# Side-chain changes in an antibody Fv against a FeoA-like protein

The target was the ferrous iron transporter FeoA-like domain-containing protein from Chromatiaceae.

Target sequence: MDQRVSNPVQLTELPAGTAAMVSQIAGGRELRRKLRGLGIRLGSRIRIEHRRGSGLVVSSGSVRVALGGGIVDKLLVTPVEPDPPEQH

Starting Fv, with heavy (H:) and light (L:) chains each numbered sequentially: VH: EVKLEESGGGLVQPGGSMKLSCVASRFDIEFNWMNWVRQSPEKGLEWVAQIAIEVHNYATHYAESVKGRFTISRDDSKSSVYLQMNNLRAEDTGIYYCTGFDFENWGQGTLVTVSA VL: DIVMTQAAPSVPVTPGESVSISCRSSKSLEYNPDSNKLYWFLQRPGQSPQLLIYRASNRHSGVPDRFSGSGSGTAFTLRISRVEAEDVGVYYCMQDLQIPLTFGAGTKLELK

Computed backbone of the complex, before any changes:
């Protein structure tokens, strides 16, 4: 297993359908509170569903969440493999 | 206002050790990967070390020129990042900056001079 | 390691002129067609570097629109239209596609 950690990328750099883990939140406490209310925190697994204007729609668990452009610019993520249920 | 402030630099002889500190204010480092970057007239800007956050088990990466001699660490409860530098060489001389991964915020730097 | 080359060590300019500063990488910086992992910084005399452009073409908050970045793959350009006196300093490119992160040697913008 490769133990190196990839450099984080901005969420908007990943194509739709990509699963990723939230690796950095560059905003302040208000942004983090808003994200926590949406179920997004460091370590959250999200999948990019589609682009919406300057923002994105992501899925977090069973819930789809719309993230505005100012928010998506503050999220850095690392790509991950899709959840293993597909492998069972 | 976000502020990163480096300290701990000074004059040291080759083979010596030194520990740099970077203290952040109004910047929650626990949510950010952190870097050390140094600058010298001979080599310009040179990335030195990086430390990730808790969800990545604080993984670290080093430039080849410092690997095995330098150790980056962090204490999120003190909003601080550190660089332990051992077995210093003349080529380690430079201004050392602390910066976040997105490189939006830089401290003003601390000078390290390694000279016999 | 990805080598970043800024071929011009300095560029003299008259205020009001437009200039371009070039940066080349030894390996493609393309992460995807819309994202190249290239940054531009300005370091004014006696100051720390400051971010101008991220991901090749995106201006950092507060950077005037007379600064623009372009290019992809291995060749990138920072354009400064209508240069002002406060634009004097050293411009660096940097890549964050892979570790180690690497910088160009810098291009000094000087008033004539």
């Amino acid at each position: 297993m490769d133990q190196r950690v990839s450099n984080p990328v901005q969420l908007t750099e990943l194509p739709a359908g990509t699963a990723a883990m939230v690796s950095q939140i560059a905003g302040g406490r208000e942004l983090r509170r808003k994200l926590r209310g949406l179920g997004i925190r460091l370590g959250s697994r999200i999948r990019i569903e589609h682009r919406r204007g300057s923002g994105l729609v992501v899925s977090s668990g069973s819930v789809r969440v719309a993230l505005g452009g100012g928010i998506v610019d503050k999220l850095l993520v690392t790509p991950v493999e899709p959840d293993p249920p597909e492998q069972h | 206002e976000v502020k990163l402030e480096e300290s701990g630099g000074g004059l040291v002889q080759p083979g010596g050790s030194m520990k740099l500190s970077c203290v952040a204010s109004r910047f929650d480092i626990e949510f950010n990967w952190m870097n050390w970057v140094r600058q010298s007239p001979e080599k310009g800007l040179e990335w030195v070390a990086q430390i990730a956050i808790e969800v990545h088990n604080y993984a670290t990466h080093y430039a080849e020129s410092v690997k095995g001699r330098f150790t980056i660490s962090r204490d999120d409860s003190k909003s601080s990042v550190y660089l332990q530098m051992n077995n210093l060489r003349a080529e380690d001389t430079g201004i050392y900056y602390c910066t976040g991964f997105d490189f939006e915020n830089w401290g003003q730097g601390t000078l390290v001079t390694v000279s016999a | 390691d990805i080598v970043m080359t800024q071929a011009a060590p300095s560029v003299p300019v008259t205020p009001g002129e437009s200039v371009s500063i070039s940066c080349r990488s030894s390996k493609s910086l393309e992460y995807n067609p819309d994202s190249n992992k290239l940054y531009w910084f300005l370091q004014r005399p006696g100051q720390s570097p400051q971010l101008l452009i991220y991901r090749a073409s995106n201006r950092h908050s507060g950077v005037p629109d007379r600064f623009s970045g372009s290019g992809s793959g291995t060749a990138f350009t920072l354009r400064i239209s209508r240069v002002e006196a406060e634009d004097v300093g050293v411009y660096y490119c940097m890549q964050d596609l892979q570790i180690p992160l690497t910088f160009g040697a810098g291009t000094k913008l000087e008033l004539k």

All structures and shifts in binding were computed predictions, and none was checked by experiment.

1. The first mutant changed W to F at position H:33, in CDR-H1. The tryptophan lay against target P8, hydrogen-bonded to the backbone of target S23, and bonded through its own backbone to target Q24. The change was predicted to diminish binding, so the starting design remained the template. No reliable pose emerged, although phenylalanine's lack of a ring NH to donate to S23 offered a possible reason.

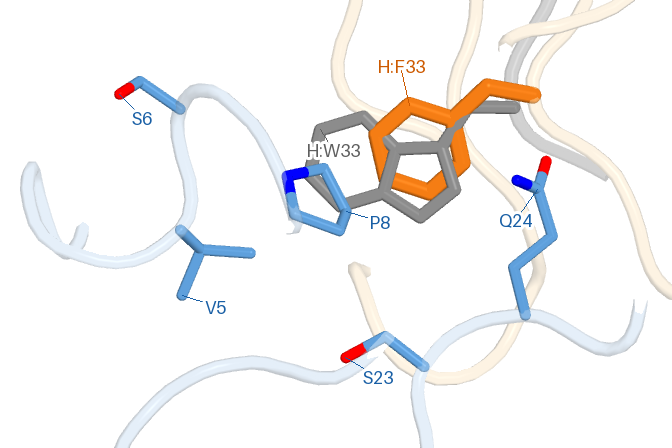
W to F at position H:33, with the old side chain gray, the new one orange, and target P8, S23 and Q24 blue. In every panel, a dashed line is a polar contact in that particular model; some don't hold up in repeat predictions, and the text doesn't count them.

2. In CDR-H3, D to Q at position H:102 replaced an aspartate that only grazed target Q24 and A26. This was predicted to boost binding, and the mutant became the template. The glutamine rested against target L76, and H:H61 gained contact with target R4. A longer, uncharged side chain probably suited the leucine's nonpolar surface better than a carboxylate did.

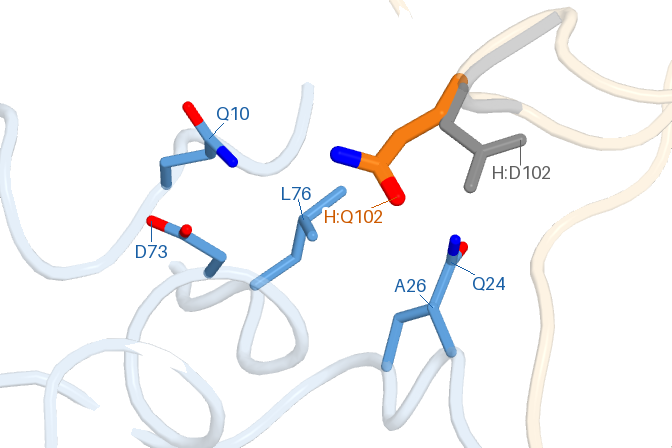
D to Q at position H:102, with target Q24, A26, D73 and L76.

3. I to Q at position L:99, in CDR-L3, altered a residue that leaned on target N7. The mutant outperformed the template in silico and took its place. Glutamine kept that contact and added hydrogen bonds to N7 and the backbone of target V5, while H:Q50 also bonded to N7. The amide seemed to satisfy polar groups on this loop that isoleucine could only cover.

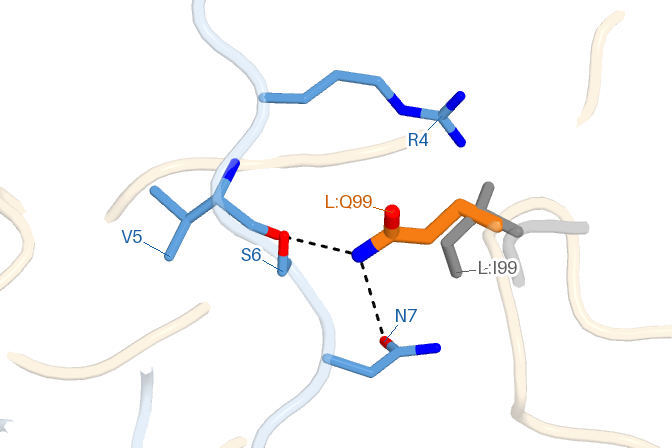
I to Q at position L:99, beside target V5 and N7.

4. The CDR-L1 lysine that formed a salt bridge with target E13 was changed, K to R at position L:37. Predicted binding was about the same, and the template kept lysine. Arginine preserved the bridge, touched target V9 and hydrogen-bonded to the backbone of target P8. The shared positive charge may have been what mattered, since the added contacts brought no clear benefit.

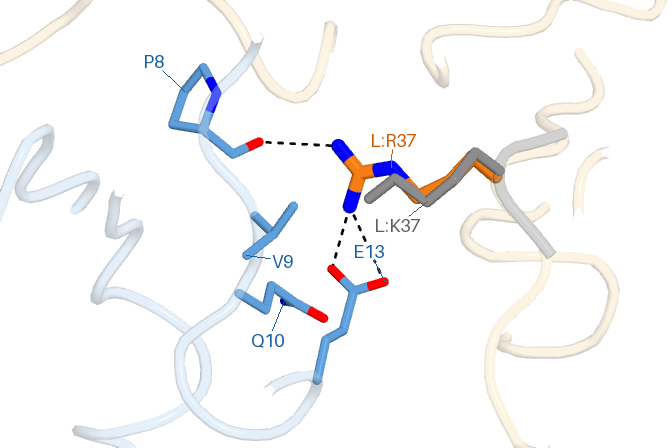
K to R at position L:37, with target P8, V9 and E13.

5. L to D at position L:101 replaced a CDR-L3 leucine that just brushed target N7. The change was predicted to be damaging and was dropped. Aspartate made equally little contact, but H:Q50 lost its bond to N7, H:A59 its contact with target V5, and H:H61 its bond to the V5 backbone. The new charge may have unsettled the neighbouring residues that held this loop.

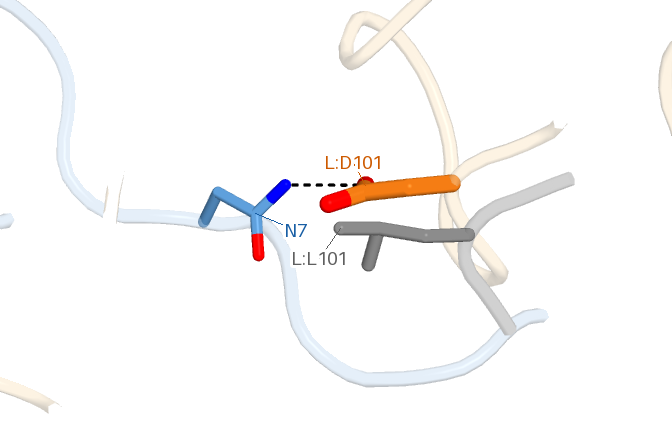
L to D at position L:101, near target N7.

6. W to F at position H:33 was tried again on the current template, where tryptophan touched target V5 as well as P8, S23 and Q24. The mutant underperformed by a wide margin in silico and was discarded. Phenylalanine retained P8 and the backbone bond to Q24, but lost V5 and the bond to S23. Nearby, H:N32 let go of Q24 and H:I53 of S23, suggesting that the indole also helped seat its neighbours.

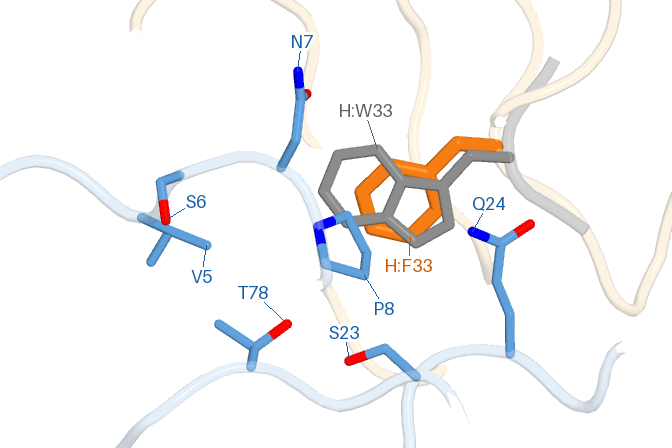
W to F at position H:33, among target V5, P8, S23 and Q24.

7. In CDR-L1, N to S at position L:32 shortened a residue that hydrogen-bonded to the backbone of target E13. The change was predicted to be tolerated, without a gain, and the template stood. Serine made the same bond, which probably explained the tie. The bond from H:Q50 to target N7 disappeared at no evident cost, so its loss alone was a weak explanation for other outcomes.

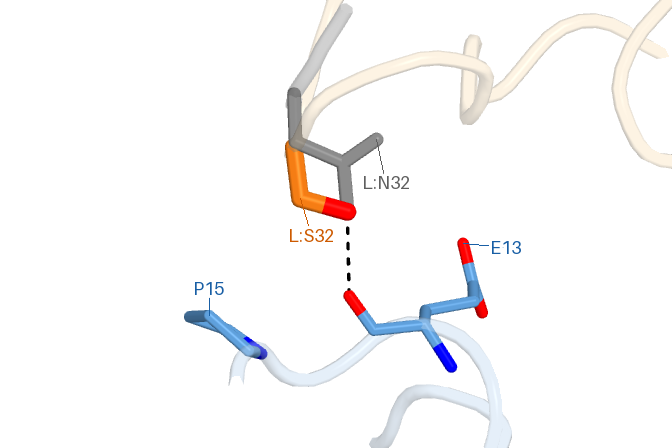
N to S at position L:32, with target E13 and P15.

8. W to M at position H:33 put a flexible chain in place of the ring that met target V5, P8 and S23. It was predicted to diminish binding sharply, and tryptophan stayed. Methionine kept P8 and the backbone bond to target Q24, but gave up V5 and S23, while H:F31 lost its backbone pairing with target I25. Like phenylalanine, it lacked the indole's breadth and NH donor, the likely common cause.

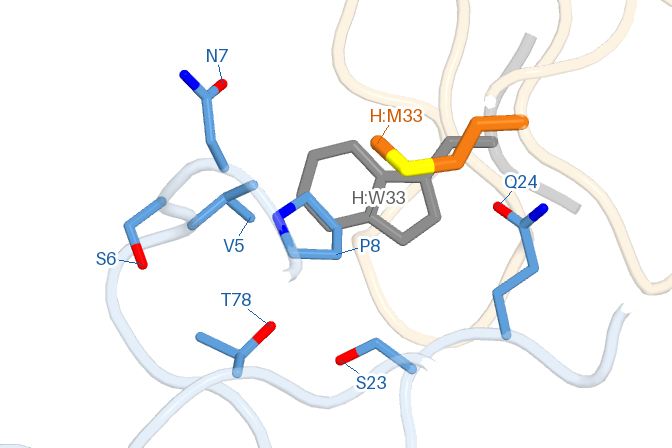
W to M at position H:33, among target V5, P8, S23 and Q24.

9. H to L at position H:56, in CDR-H2, removed a histidine that contacted target V5, M21, S23 and T78 and hydrogen-bonded to S23. The mutant roughly matched the template in silico and was not adopted. Leucine touched only V5 and M21. Either these nonpolar contacts supplied most of the position's value, or leucine's greater hydrophobicity offset the missing bond.

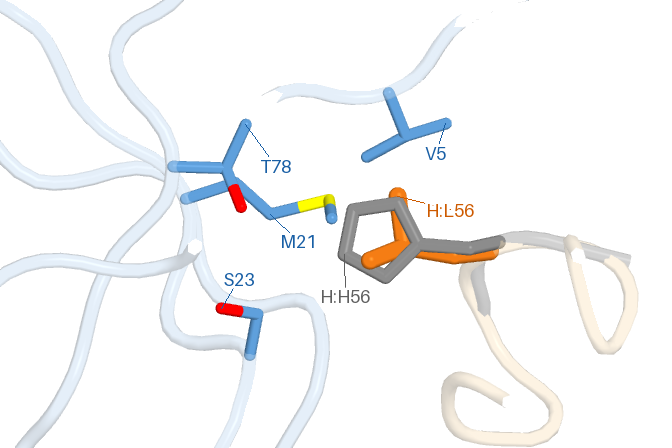
H to L at position H:56, with target V5, M21, S23 and T78.

10. F to W at position H:31 enlarged a CDR-H1 ring that sat against target R32 and L42, while the residue's backbone paired with that of target I25. This was predicted to be damaging, and the template was unchanged. Tryptophan retained those interactions and added packing against I25, so the contacts did not explain the decline.

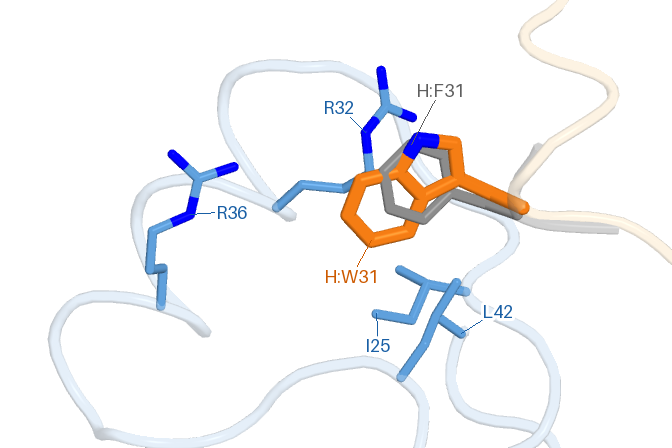
F to W at position H:31, with target I25, R32 and L42.

11. In CDR-H2, A to L at position H:59 added bulk where alanine touched target V5. The mutant underperformed in silico and was set aside. Leucine reached target Q3 as well as V5, and H:Q50 lost its bond to target N7. Crowding of the target's N-terminal segment was possible, but the contacts gave no clear cause.

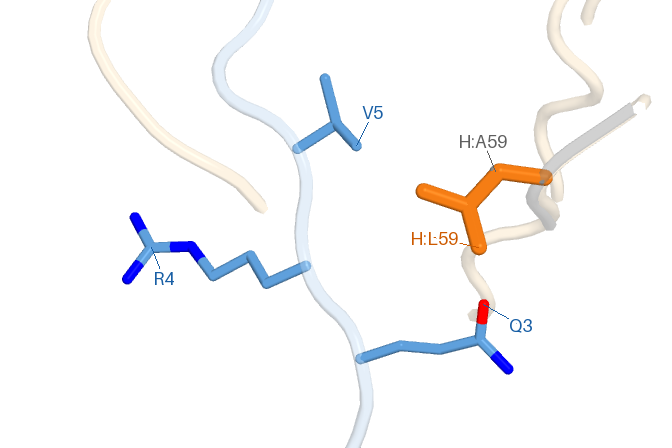
A to L at position H:59, beside target Q3, R4 and V5.

12. F to L at position H:101 removed a CDR-H3 ring lying on target N7 and P8. The change was predicted to diminish binding and was not kept. Leucine touched P8 and target Q24 but no longer N7, and H:H61 lost its hold on target V5. A flat aromatic face probably supported this loop better than a branched chain.

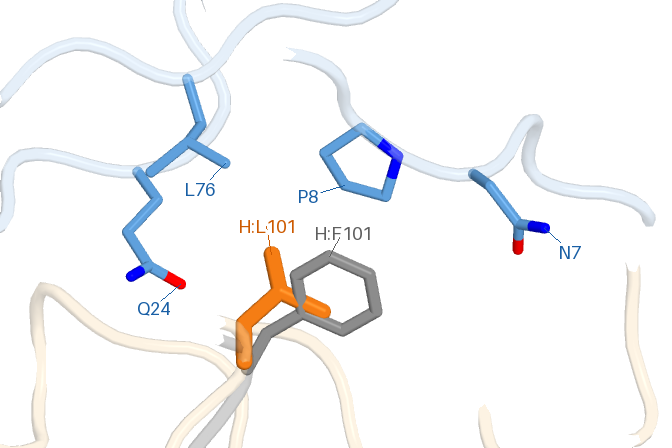
F to L at position H:101, with target N7, P8 and Q24.

13. V to G at position H:55 deleted a CDR-H2 side chain nestled against target L42 and G43. It was predicted to be severely damaging, so valine remained. The complex could not be modelled with confidence. Glycine may have left this patch uncovered or made the loop too flexible.

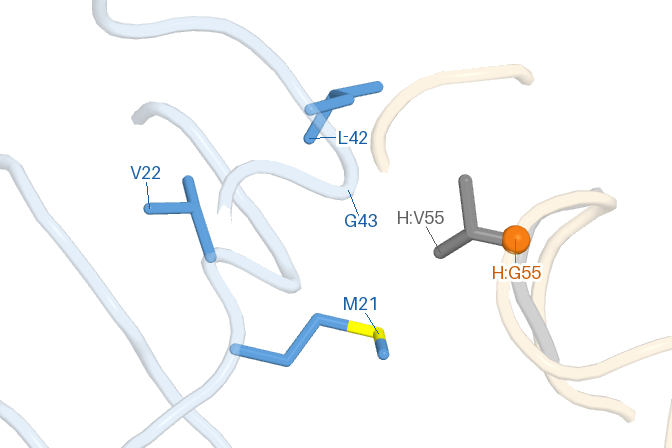
V to G at position H:55, with target M21, L42 and G43.

14. F to Y at position H:101 added a hydroxyl to the ring that contacted target N7 and P8. The change was predicted to be neutral, and the template kept phenylalanine. Tyrosine held both residues, reached target L76 and made a backbone hydrogen bond to target Q24. Set beside the leucine mutant, this suggested that the aromatic ring was the useful feature.

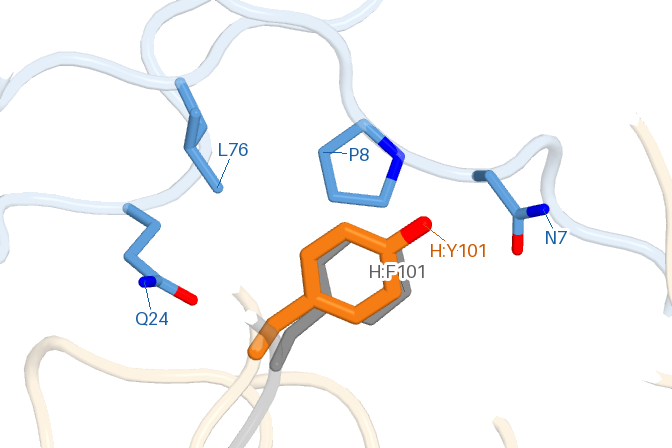
F to Y at position H:101, with target N7, P8, Q24 and L76.

15. V to T at position H:55 swapped a methyl for a hydroxyl on the side chain facing target L42 and G43. The mutant greatly underperformed in silico and was rejected. Threonine kept only L42, while H:I53 lost its contact with target S23 and H:H56 its bond to that residue. Because threonine is close to valine in size, this result and the glycine one pointed to a need for nonpolar bulk.

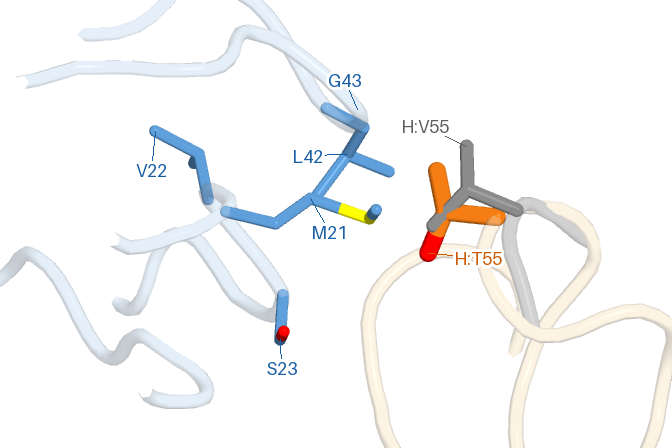
V to T at position H:55, with target S23, L42 and G43.

16. In CDR-H1, D to T at position H:28 replaced the salt-bridge partner of target R32. This was predicted to diminish binding, and aspartate was retained. Threonine made no lasting contact with the target, presumably because it had no negative charge to attract the arginine.

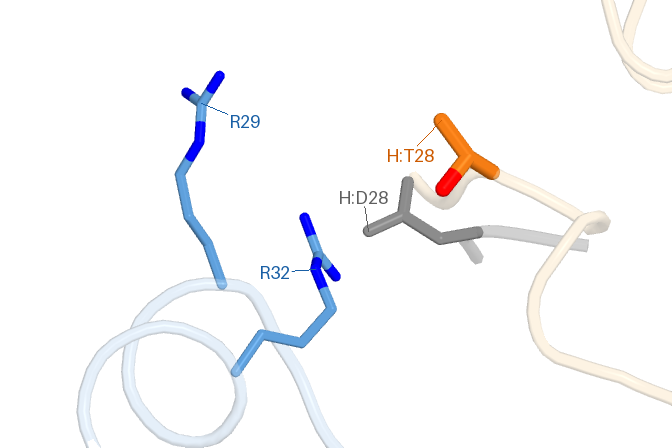
D to T at position H:28, near target R29 and R32.

17. I to T at position H:53 altered a CDR-H2 residue resting on target S23 and L42. The change was predicted to be advantageous and entered the template. Threonine still touched L42 and now hydrogen-bonded to the S23 backbone. Its hydroxyl had found a partner, which probably explained why threonine helped here and hurt at H:55.

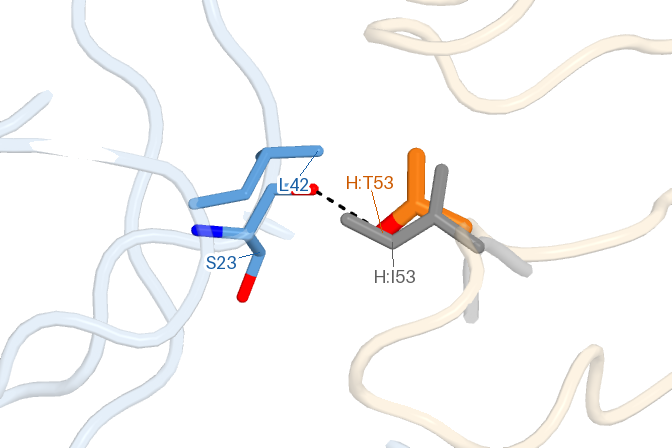
I to T at position H:53, beside target S23 and L42.

The best design combined D to Q at position H:102, I to Q at position L:99 and I to T at position H:53. It far outperformed the starting Fv in silico, and its interface was modelled with confidence.

Final design: VH: EVKLEESGGGLVQPGGSMKLSCVASRFDIEFNWMNWVRQSPEKGLEWVAQIATEVHNYATHYAESVKGRFTISRDDSKSSVYLQMNNLRAEDTGIYYCTGFQFENWGQGTLVTVSA VL: DIVMTQAAPSVPVTPGESVSISCRSSKSLEYNPDSNKLYWFLQRPGQSPQLLIYRASNRHSGVPDRFSGSGSGTAFTLRISRVEAEDVGVYYCMQDLQQPLTFGAGTKLELK

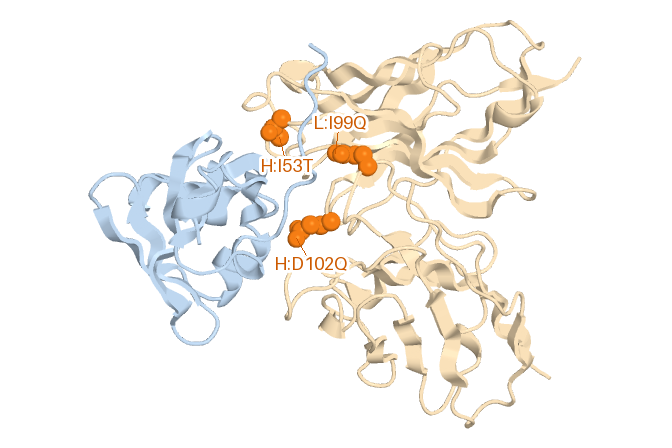
The whole final complex, with the target pale blue, the binder pale orange and the side chains that differ from the start as orange spheres.

The predictions favored an interface built around tryptophan at H:33, spanning target V5, P8 and S23, and nonpolar valine at H:55, against target L42 and G43. They also favored an aromatic ring at H:101 over target N7 and P8, phenylalanine over tryptophan at H:31, and an acid at H:28 opposite target R32. There was more latitude around target E13, where L:37 accepted lysine or arginine and L:32 asparagine or serine, and at H:56, which tolerated leucine.

The predicted gains came from neutral polar side chains within reach of target backbone groups: threonine at H:53 for S23, glutamine at L:99 for V5, and glutamine at H:102, which in the final model bonded to the D73 backbone while touching L76. The predictions argued against shrinking H:33, placing glycine or a polar group at H:55, enlarging H:31 or H:59, removing the ring at H:101 or the charge at H:28, and putting an acid at L:101.